Q: The target is holo-[acyl-carrier-protein] synthase from a candidate division WOR-3 bacterium.

Target sequence: MTLFKMISVGVDIVSVRRISFLIEKYGNRFLERVYSKRERNYCNGKKDPPICFAGKFAAKEAVIKALSLKNVSLKNIEILNSDGAPFVVVNGEVINGVSISVSHERDFAVAVCAFIKEV

Starting nanobody, numbered sequentially along its chain: QVQLVESGGGLVRTGGSLRLSCAASGSGLHIKYMKWYRQAPGLQREWIATIEFDGIVKYASSVEGRFTGSRENEETVYLYLNNLEPEDTAVYYCEVVDLLSGVSYWGQGTQVTVSS

The two are predicted to dock like this:
Amino acid sequence: MTLFKMISVGVDIVSVRRISFLIEKYGNRFLERVYSKRERNYCNGKKDPPICFAGKFAAKEAVIKALSLKNVSLKNIEILNSDGAPFVVVNGEVINGVSISVSHERDFAVAVCAFIKEV
Amino acid sequence: QVQLVESGGGLVRTGGSLRLSCAASGSGLHIKYMKWYRQAPGLQREWIATIEFDGIVKYASSVEGRFTGSRENEETVYLYLNNLEPEDTAVYYCEVVDLLSGVSYWGQGTQVTVSS
């Protein structure tokens, strides 16, 4: 039994318009650089794909901050869903002890990642 | 905060080669251009090359064919300077442009000196 638990928190806010701009200007160059195939399939099935992509972008950044990740491609930080519950995969490995919440409004997406680490 | 470190400058003879590196890191700095410039004494800063977020490289006509840019990883790019001439003597600067915010960051530069 561990004596200590540490909580690391990451937060990020992303402009939907900036994500839409990058999608429009660069298309698949941008999307394939940032998002996995699973994430692209998920968001492209939504009513407003740029909002979905902005939410995942914010979540990836929040994960990076919470886990203090270095030199990891955004594509390899997957924000996925199983039975309506979000989970995180980093470099093909499911990360335990992570909670993510994403909120959208018209112009912005905000994501928070909480990571509980036993010390 | 963004940390930007240039290195690889030095003194070389005419016809020599150098490899410059630029490492940029920071929260949220993942979709970016990394650009190279140079400034000789008394002259304006001159754009040399842009390494785009996916590794595509564009060059100024003045250096195309002699200089080669490449991406090492998410944070680091190189500029290979080949067939150097005394006219290439300058301080070489790296600029990082965050495409999501539009904000630019600059390093302090690395000196390249080409002797005859």

A: All structures and binding effects here are computed estimates that have not been tested by experiment.

Q: The first mutant changes the binder's glycine 102 to lysine, in CDR3, where the glycine only grazes target Arg18. What is the predicted verdict: tighter, looser, or the same binding?

A: Much looser, so the starting design remains the parent sequence. The mutant has no reliable modeled pose. A long side chain may crowd a spot that suits glycine, and its positive charge could repel Arg18.

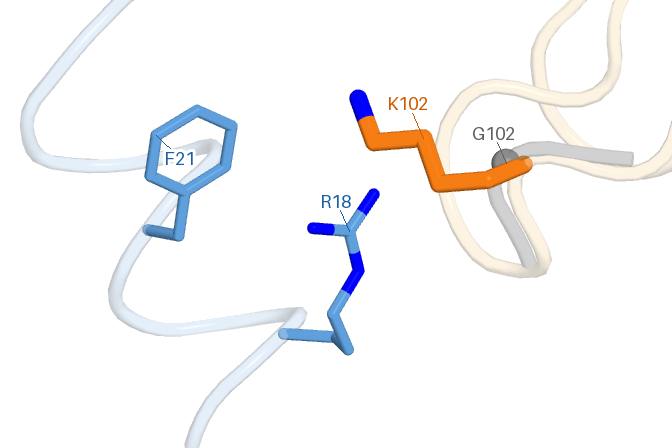
Glycine 102 to lysine, overlaid on the parent's pose near target Arg18 and Phe21, with the old residue gray, the new one orange and target residues blue. In every panel, a dashed line is a polar contact in that particular model; the description keeps to bonds found in a majority of the models.

Q: In CDR2, Phe53 packs against target Tyr26, Arg29, Phe30 and Arg33, with a backbone hydrogen bond to Arg33, while Ile56 brushes Arg29. Are phenylalanine 53 to aspartate and isoleucine 56 to histidine likely to reinforce the interaction?

A: No, they likely undermine it severely, and no dependable pose emerges. Replacing a well-packed ring with a small charged group is a plausible cause, though the two edits cannot be separated.

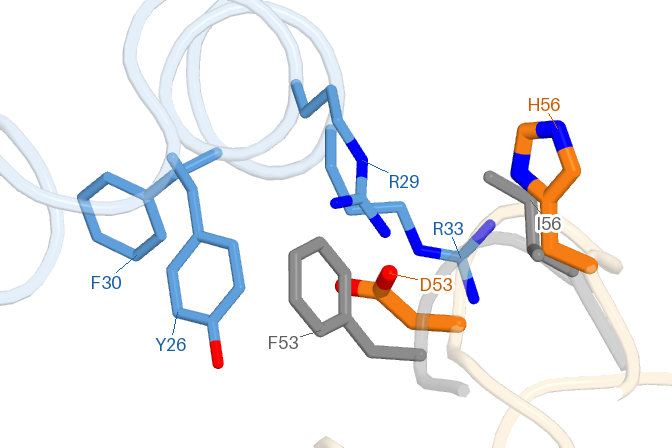
Phenylalanine 53 to aspartate and isoleucine 56 to histidine, overlaid on the parent's pose beside target Tyr26, Arg29, Phe30 and Arg33.

Q: Would phenylalanine 53 to isoleucine alone, at that same cluster of target residues, be a gain or a loss?

A: A predicted loss, with the pose uncertain. Isoleucine is also hydrophobic, which suggests that the size and flat shape of the ring matter among these aromatic and arginine side chains.

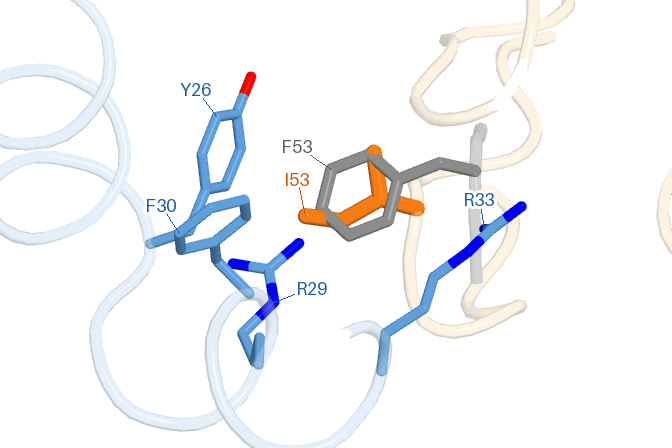
Phenylalanine 53 to isoleucine, with target Tyr26, Arg29, Phe30 and Arg33.

Q: Binder Asp54 forms a salt bridge with target Arg29, and Ser101 has no steady contact. How would you describe the impact of aspartate 54 to glutamine with serine 101 to tryptophan?

A: Strongly negative, most likely. The binder cannot be placed with confidence. Glutamine lacks the charge that pairs with Arg29, and tryptophan adds considerable bulk to CDR3, so either could be responsible.

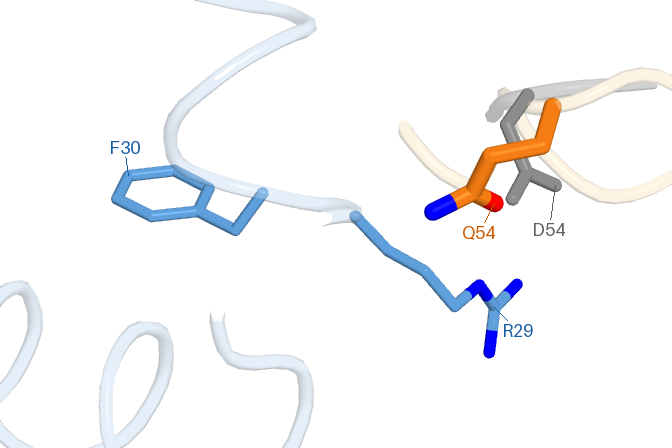
Aspartate 54 to glutamine, overlaid on the parent's pose near target Arg29 and Phe30.

Q: Back at Gly102, on the fringe of target Arg18, how does glycine 102 to histidine change affinity?

A: It probably lowers it sharply, again with no settled pose. Histidine is mostly uncharged, so what it shares with lysine is more likely added bulk or the loss of glycine's backbone freedom.

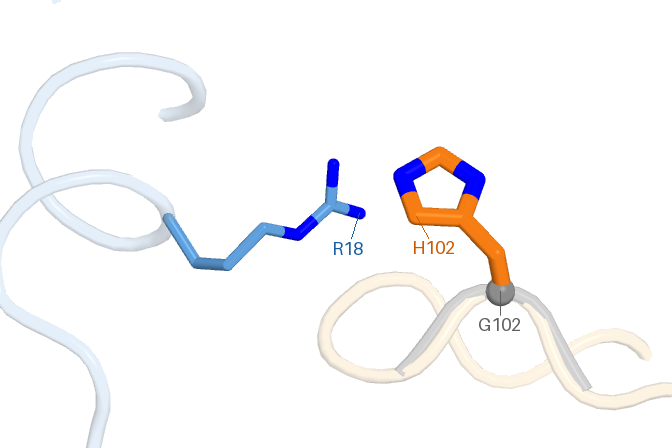
Glycine 102 to histidine, overlaid on the parent's pose beside target Arg18.

Q: In CDR1, His30 hydrogen-bonds to target Glu61 and rests against Ile64 and Leu74. Asp54 pairs with target Arg29. What is the verdict on histidine 30 to glutamate with aspartate 54 to glutamine?

A: Far looser in the prediction, which yields no trustworthy pose. One edit would put an acid beside Glu61 and the other gives up a salt bridge. Both look unfavorable, but their shares are unknown.

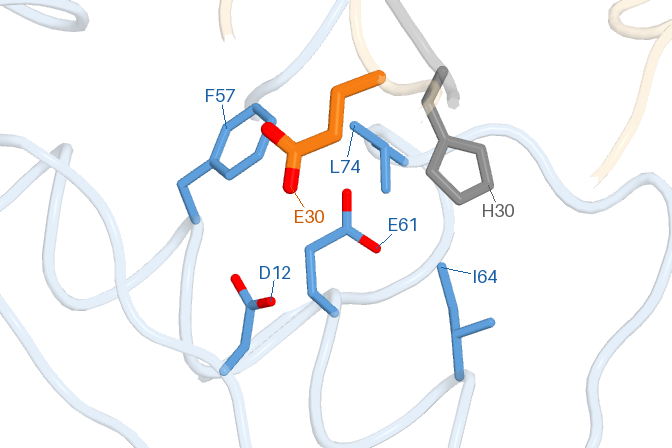
Histidine 30 to glutamate, overlaid on the parent's pose near target Phe57, Glu61, Ile64 and Leu74.

Q: Binder Val57 makes no lasting contact with the target. Is valine 57 to alanine likely to strengthen the interaction?

A: No, it likely leaves it as is, and the edit is not kept. Alanine makes no lasting contact either. Elsewhere, binder Leu99 gains packing on target Leu22, while binder Tyr33 loses its hydrogen bond to target Tyr26.

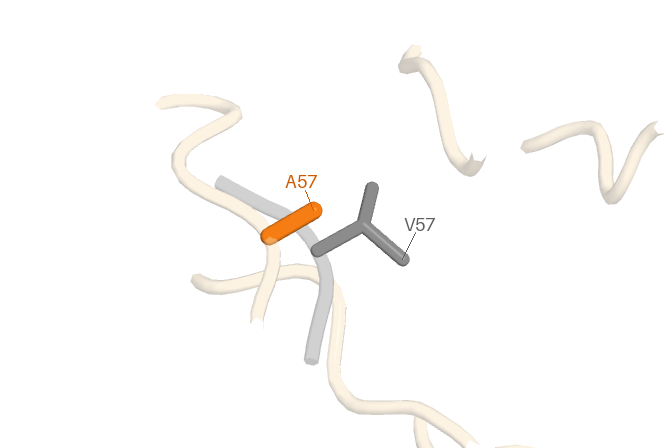
Valine 57 to alanine, with no target residue close enough to draw.

Q: Binder Ser27 only skims target Lys65. Would serine 27 to arginine be a gain or a loss?

A: Neither is predicted, so the parent sequence stands. Arginine also just skims Lys65, and the position seems too peripheral for its charge to matter much.

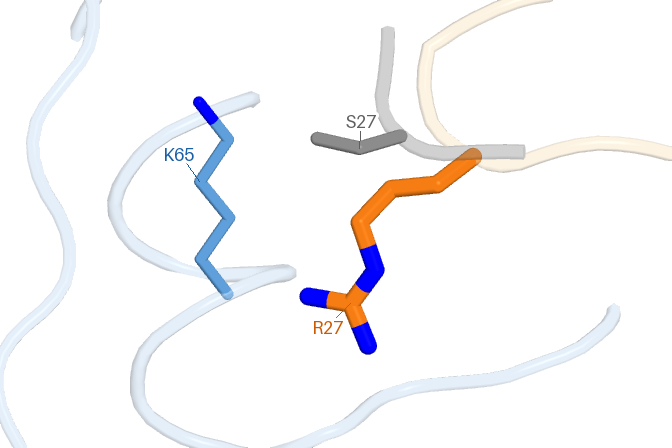
Serine 27 to arginine, near target Lys65.

Q: Binder Ile56 has only a glancing contact with target Arg29. What impact would isoleucine 56 to arginine have?

A: Positive, most likely, and this mutant becomes the parent sequence. Arg56 packs against Arg29 despite their like charges. Arginines can stack their flat ends, and the binder's Glu52 and Asp54, both paired with Arg29, may offset the repulsion.

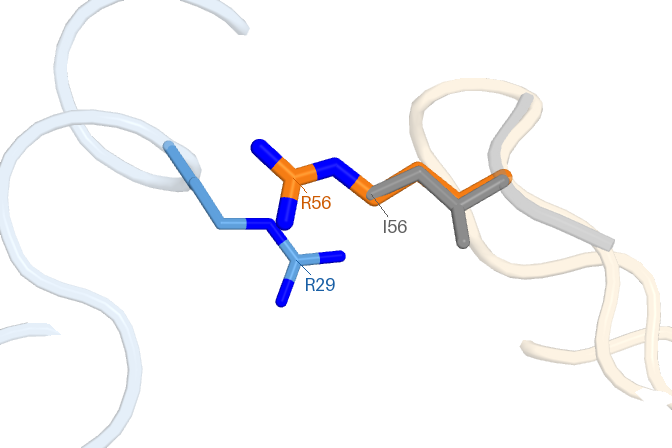
Isoleucine 56 to arginine, beside target Arg29.

Q: Phe53 sits in its aromatic and arginine cluster. Binder Leu100 packs on target Arg18 and Phe57, with a backbone hydrogen bond to Arg18. How do phenylalanine 53 to tyrosine and leucine 100 to methionine change affinity?

A: They probably lower it greatly, leaving no credible pose. Both edits are conservative, but an extra hydroxyl may not fit the cluster, or flexible methionine may pack less well than leucine.

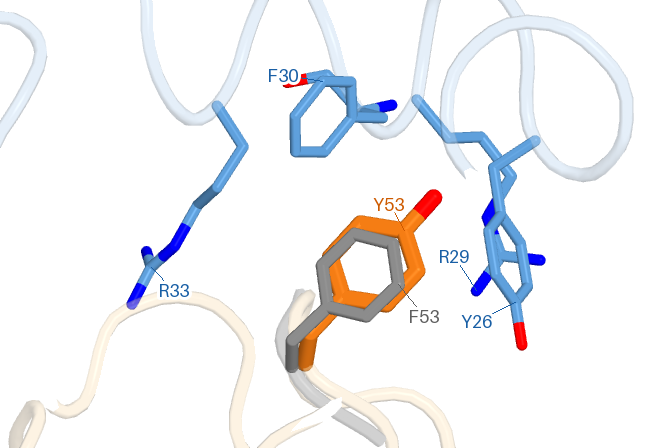
Phenylalanine 53 to tyrosine, overlaid on the parent's pose among target Tyr26, Arg29, Phe30 and Arg33.

Q: In the current parent sequence, His30 lies against target Ile64 and Leu74. Does histidine 30 to arginine give tighter, looser, or the same binding?

A: Looser, by prediction, so it is set aside. Arg30 keeps both contacts and adds packing and a salt bridge with target Glu61, while binder Leu99 gains target Leu22. These contacts do not explain the decline.

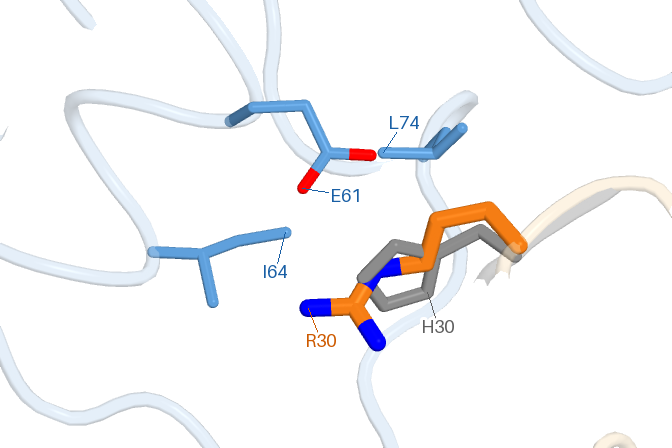
Histidine 30 to arginine, with target Glu61, Ile64 and Leu74.

Q: Binder Gly28 grazes target Glu61, and Arg56 leans on target Arg29. Are glycine 28 to serine and arginine 56 to glutamate likely to reinforce binding?

A: No, they likely weaken it. Ser28 has no steady contact, Glu56 trades packing on Arg29 for a salt bridge, and Leu99 picks up target Leu22. A third acid at Arg29 may be worth less than the packing, or the loop may need Gly28.

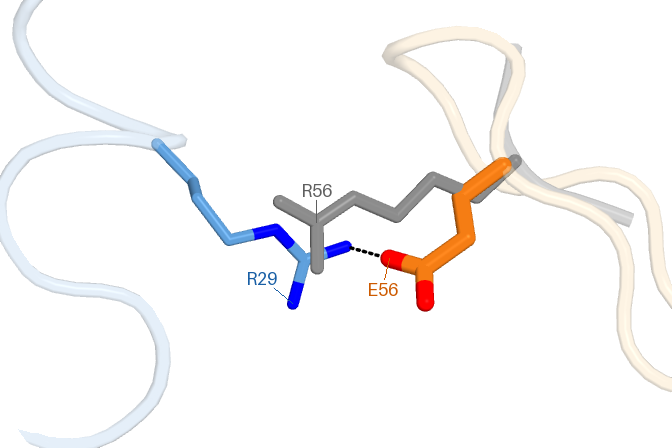
Arginine 56 to glutamate, beside target Arg29.

Q: Binder Tyr33 packs on and hydrogen-bonds to target Tyr26, and Leu100 contacts target Arg18 and Phe57. Would tyrosine 33 to lysine with leucine 100 to phenylalanine be a gain or a loss?

A: A modeled loss. Phe100 keeps the old contacts and also reaches target Ile19 and Leu22. However, Lys33 lets go of Tyr26, and binder Glu52 loses its salt bridge to Arg29. Lysine may disturb this arginine-rich area, though neither edit is seen alone.

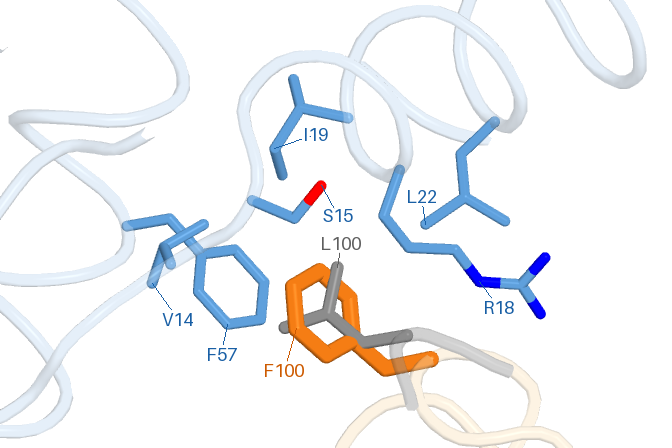
Leucine 100 to phenylalanine, with target Arg18, Ile19, Leu22 and Phe57.

Q: With Gly28 at the edge of target Glu61 and Phe53 in its cluster, how would you describe the impact of glycine 28 to leucine plus phenylalanine 53 to isoleucine?

A: Very negative, most likely, and the pose is unresolved. Ile53 was already unfavorable alone in the starting design, and leucine may add strain where the loop had glycine.

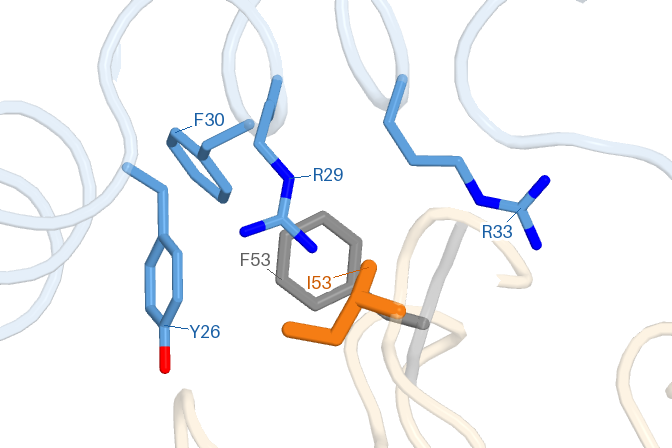
Phenylalanine 53 to isoleucine, overlaid on the parent's pose with target Tyr26, Arg29, Phe30 and Arg33.

Q: Binder Ile31 packs on target Phe30, Val34 and Phe57, and Tyr33 has its packing and hydrogen bond with target Tyr26. How do isoleucine 31 to leucine and tyrosine 33 to aspartate change affinity?

A: They probably raise it, and both join Arg56 in the parent sequence. Leu31 retains only Phe30, Asp33 hardly reaches Tyr26, and binder Leu99 loses its packing on Tyr26, so packing does not explain the gain. Charge might: binder Arg71 is no longer close to target Arg33, and aspartate could suit this basic surface.

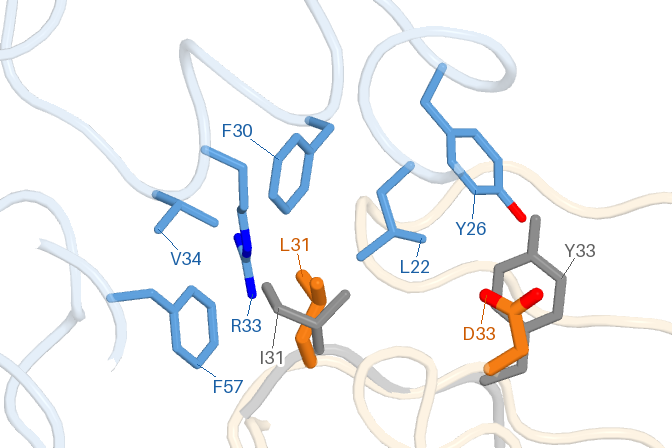
Isoleucine 31 to leucine and tyrosine 33 to aspartate, with target Tyr26, Phe30, Val34 and Phe57.

Q: His30 still rests on target Ile64 and Leu74, and Ser101 lightly touches target Arg18. What is the verdict on histidine 30 to arginine with serine 101 to alanine?

A: Tighter in the prediction, and both edits enter the parent sequence. Arg30 keeps that packing and forms a salt bridge with target Glu61, Ala101 has no steady contact, and Leu99 regains Tyr26. Arg30 made the same contacts when it fared worse alone, so the difference may come from Ala101 or from the new neighbors Leu31 and Asp33.

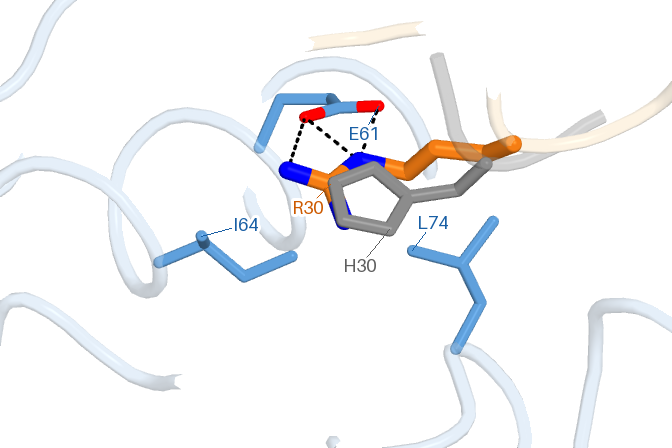
Histidine 30 to arginine, among target Glu61, Ile64 and Leu74.

Q: Binder Asp33 now hydrogen-bonds to target Tyr26, and Phe53 holds its usual contacts. Are aspartate 33 to glutamate and phenylalanine 53 to isoleucine likely to reinforce the interaction?

A: No, they likely undermine it. Glu33 keeps the hydrogen bond and adds a salt bridge to target Lys25, and binder Leu31, Glu52 and Leu99 all gain packing. But Ile53 no longer packs on Arg29, and its earlier showing makes it the likelier cause.

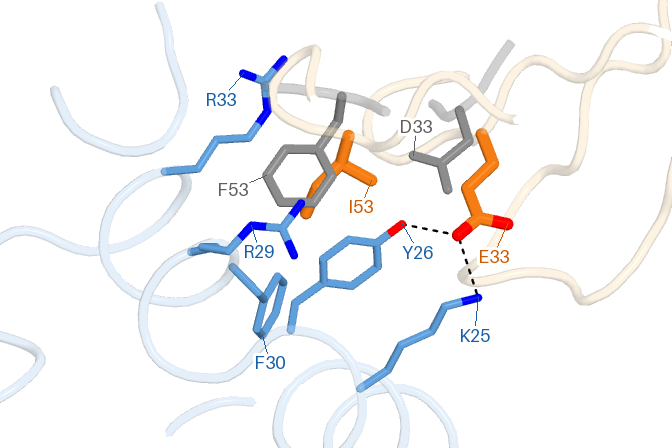
Aspartate 33 to glutamate and phenylalanine 53 to isoleucine, with target Lys25, Tyr26, Arg29, Phe30 and Arg33.

Q: Phe53 and Arg56 both pack on target Arg29. Would phenylalanine 53 to tryptophan with arginine 56 to glutamine be a gain or a loss?

A: A large predicted loss. Trp53 touches the same cluster but loses the backbone hydrogen bond to Arg33, and Gln56 scarcely meets Arg29. Binder Asp33 and Leu99 both release Tyr26, although Leu31 gains target Phe57. The bigger ring may shift the binder, with the lost arginine packing possibly adding to the cost.

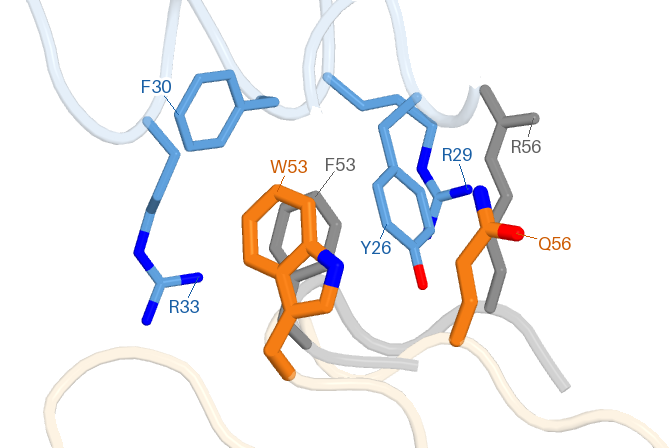
Phenylalanine 53 to tryptophan and arginine 56 to glutamine, with target Tyr26, Arg29, Phe30 and Arg33.

Q: Binder Glu52 forms a salt bridge with target Arg29, which Arg56 packs against. What impact would glutamate 52 to valine with arginine 56 to lysine have?

A: Heavily negative, most likely. Val52 packs on target Tyr26 in place of the salt bridge, and Leu99 loses Tyr26. Lys56 keeps the like charge near Arg29 without the packing, so repulsion may remain with less to offset it.

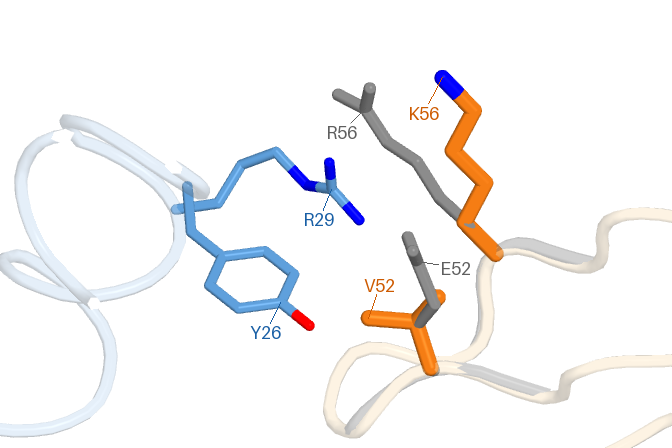
Glutamate 52 to valine and arginine 56 to lysine, with target Tyr26 and Arg29.

Q: Which design comes out best overall?

A: The parent sequence carrying histidine 30 to arginine, isoleucine 31 to leucine, tyrosine 33 to aspartate, isoleucine 56 to arginine and serine 101 to alanine. It is predicted to bind far better than the start, with moderate confidence in the modeled interface.

Final sequence: QVQLVESGGGLVRTGGSLRLSCAASGSGLRLKDMKWYRQAPGLQREWIATIEFDGRVKYASSVEGRFTGSRENEETVYLYLNNLEPEDTAVYYCEVVDLLAGVSYWGQGTQVTVSS

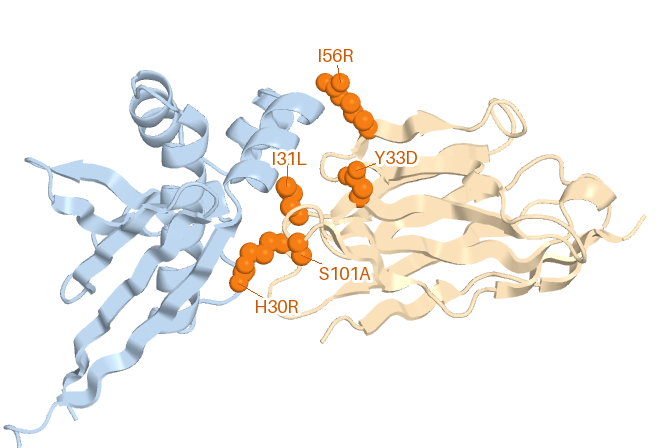
The whole final complex, with the target pale blue, the binder pale orange and side chains that differ from the start as orange spheres.

Q: What does this target want from a binder?

A: The predictions favor phenylalanine at binder position 53, set among target Tyr26, Arg29, Phe30 and Arg33. Every mutant replacing it fares worse, although only isoleucine is tried alone. Around target Arg29 they favor acids at 52 and 54 and an arginine at 56 that packs against it. The framework's Glu74 adds a salt bridge to target Arg33.

In CDR1, the favored combination is Arg30 reaching target Glu61, Ile64 and Leu74, Leu31 on target Phe30, and Asp33 hydrogen-bonded to target Tyr26. These gains come in paired edits, and Arg30 seems to depend on its context. In CDR3, Leu99 and Leu100 supply hydrophobic packing on target Tyr26, Leu22 and Phe57, and the Leu99 backbone bonds to Arg18.

The predictions argue against larger residues at Gly102 and, less directly, against replacing Gly28, removing the acids near Arg29, or placing an acid beside target Glu61. They also warn against judging a design by added contacts alone, since several mutants gain a salt bridge and are still predicted to bind more weakly.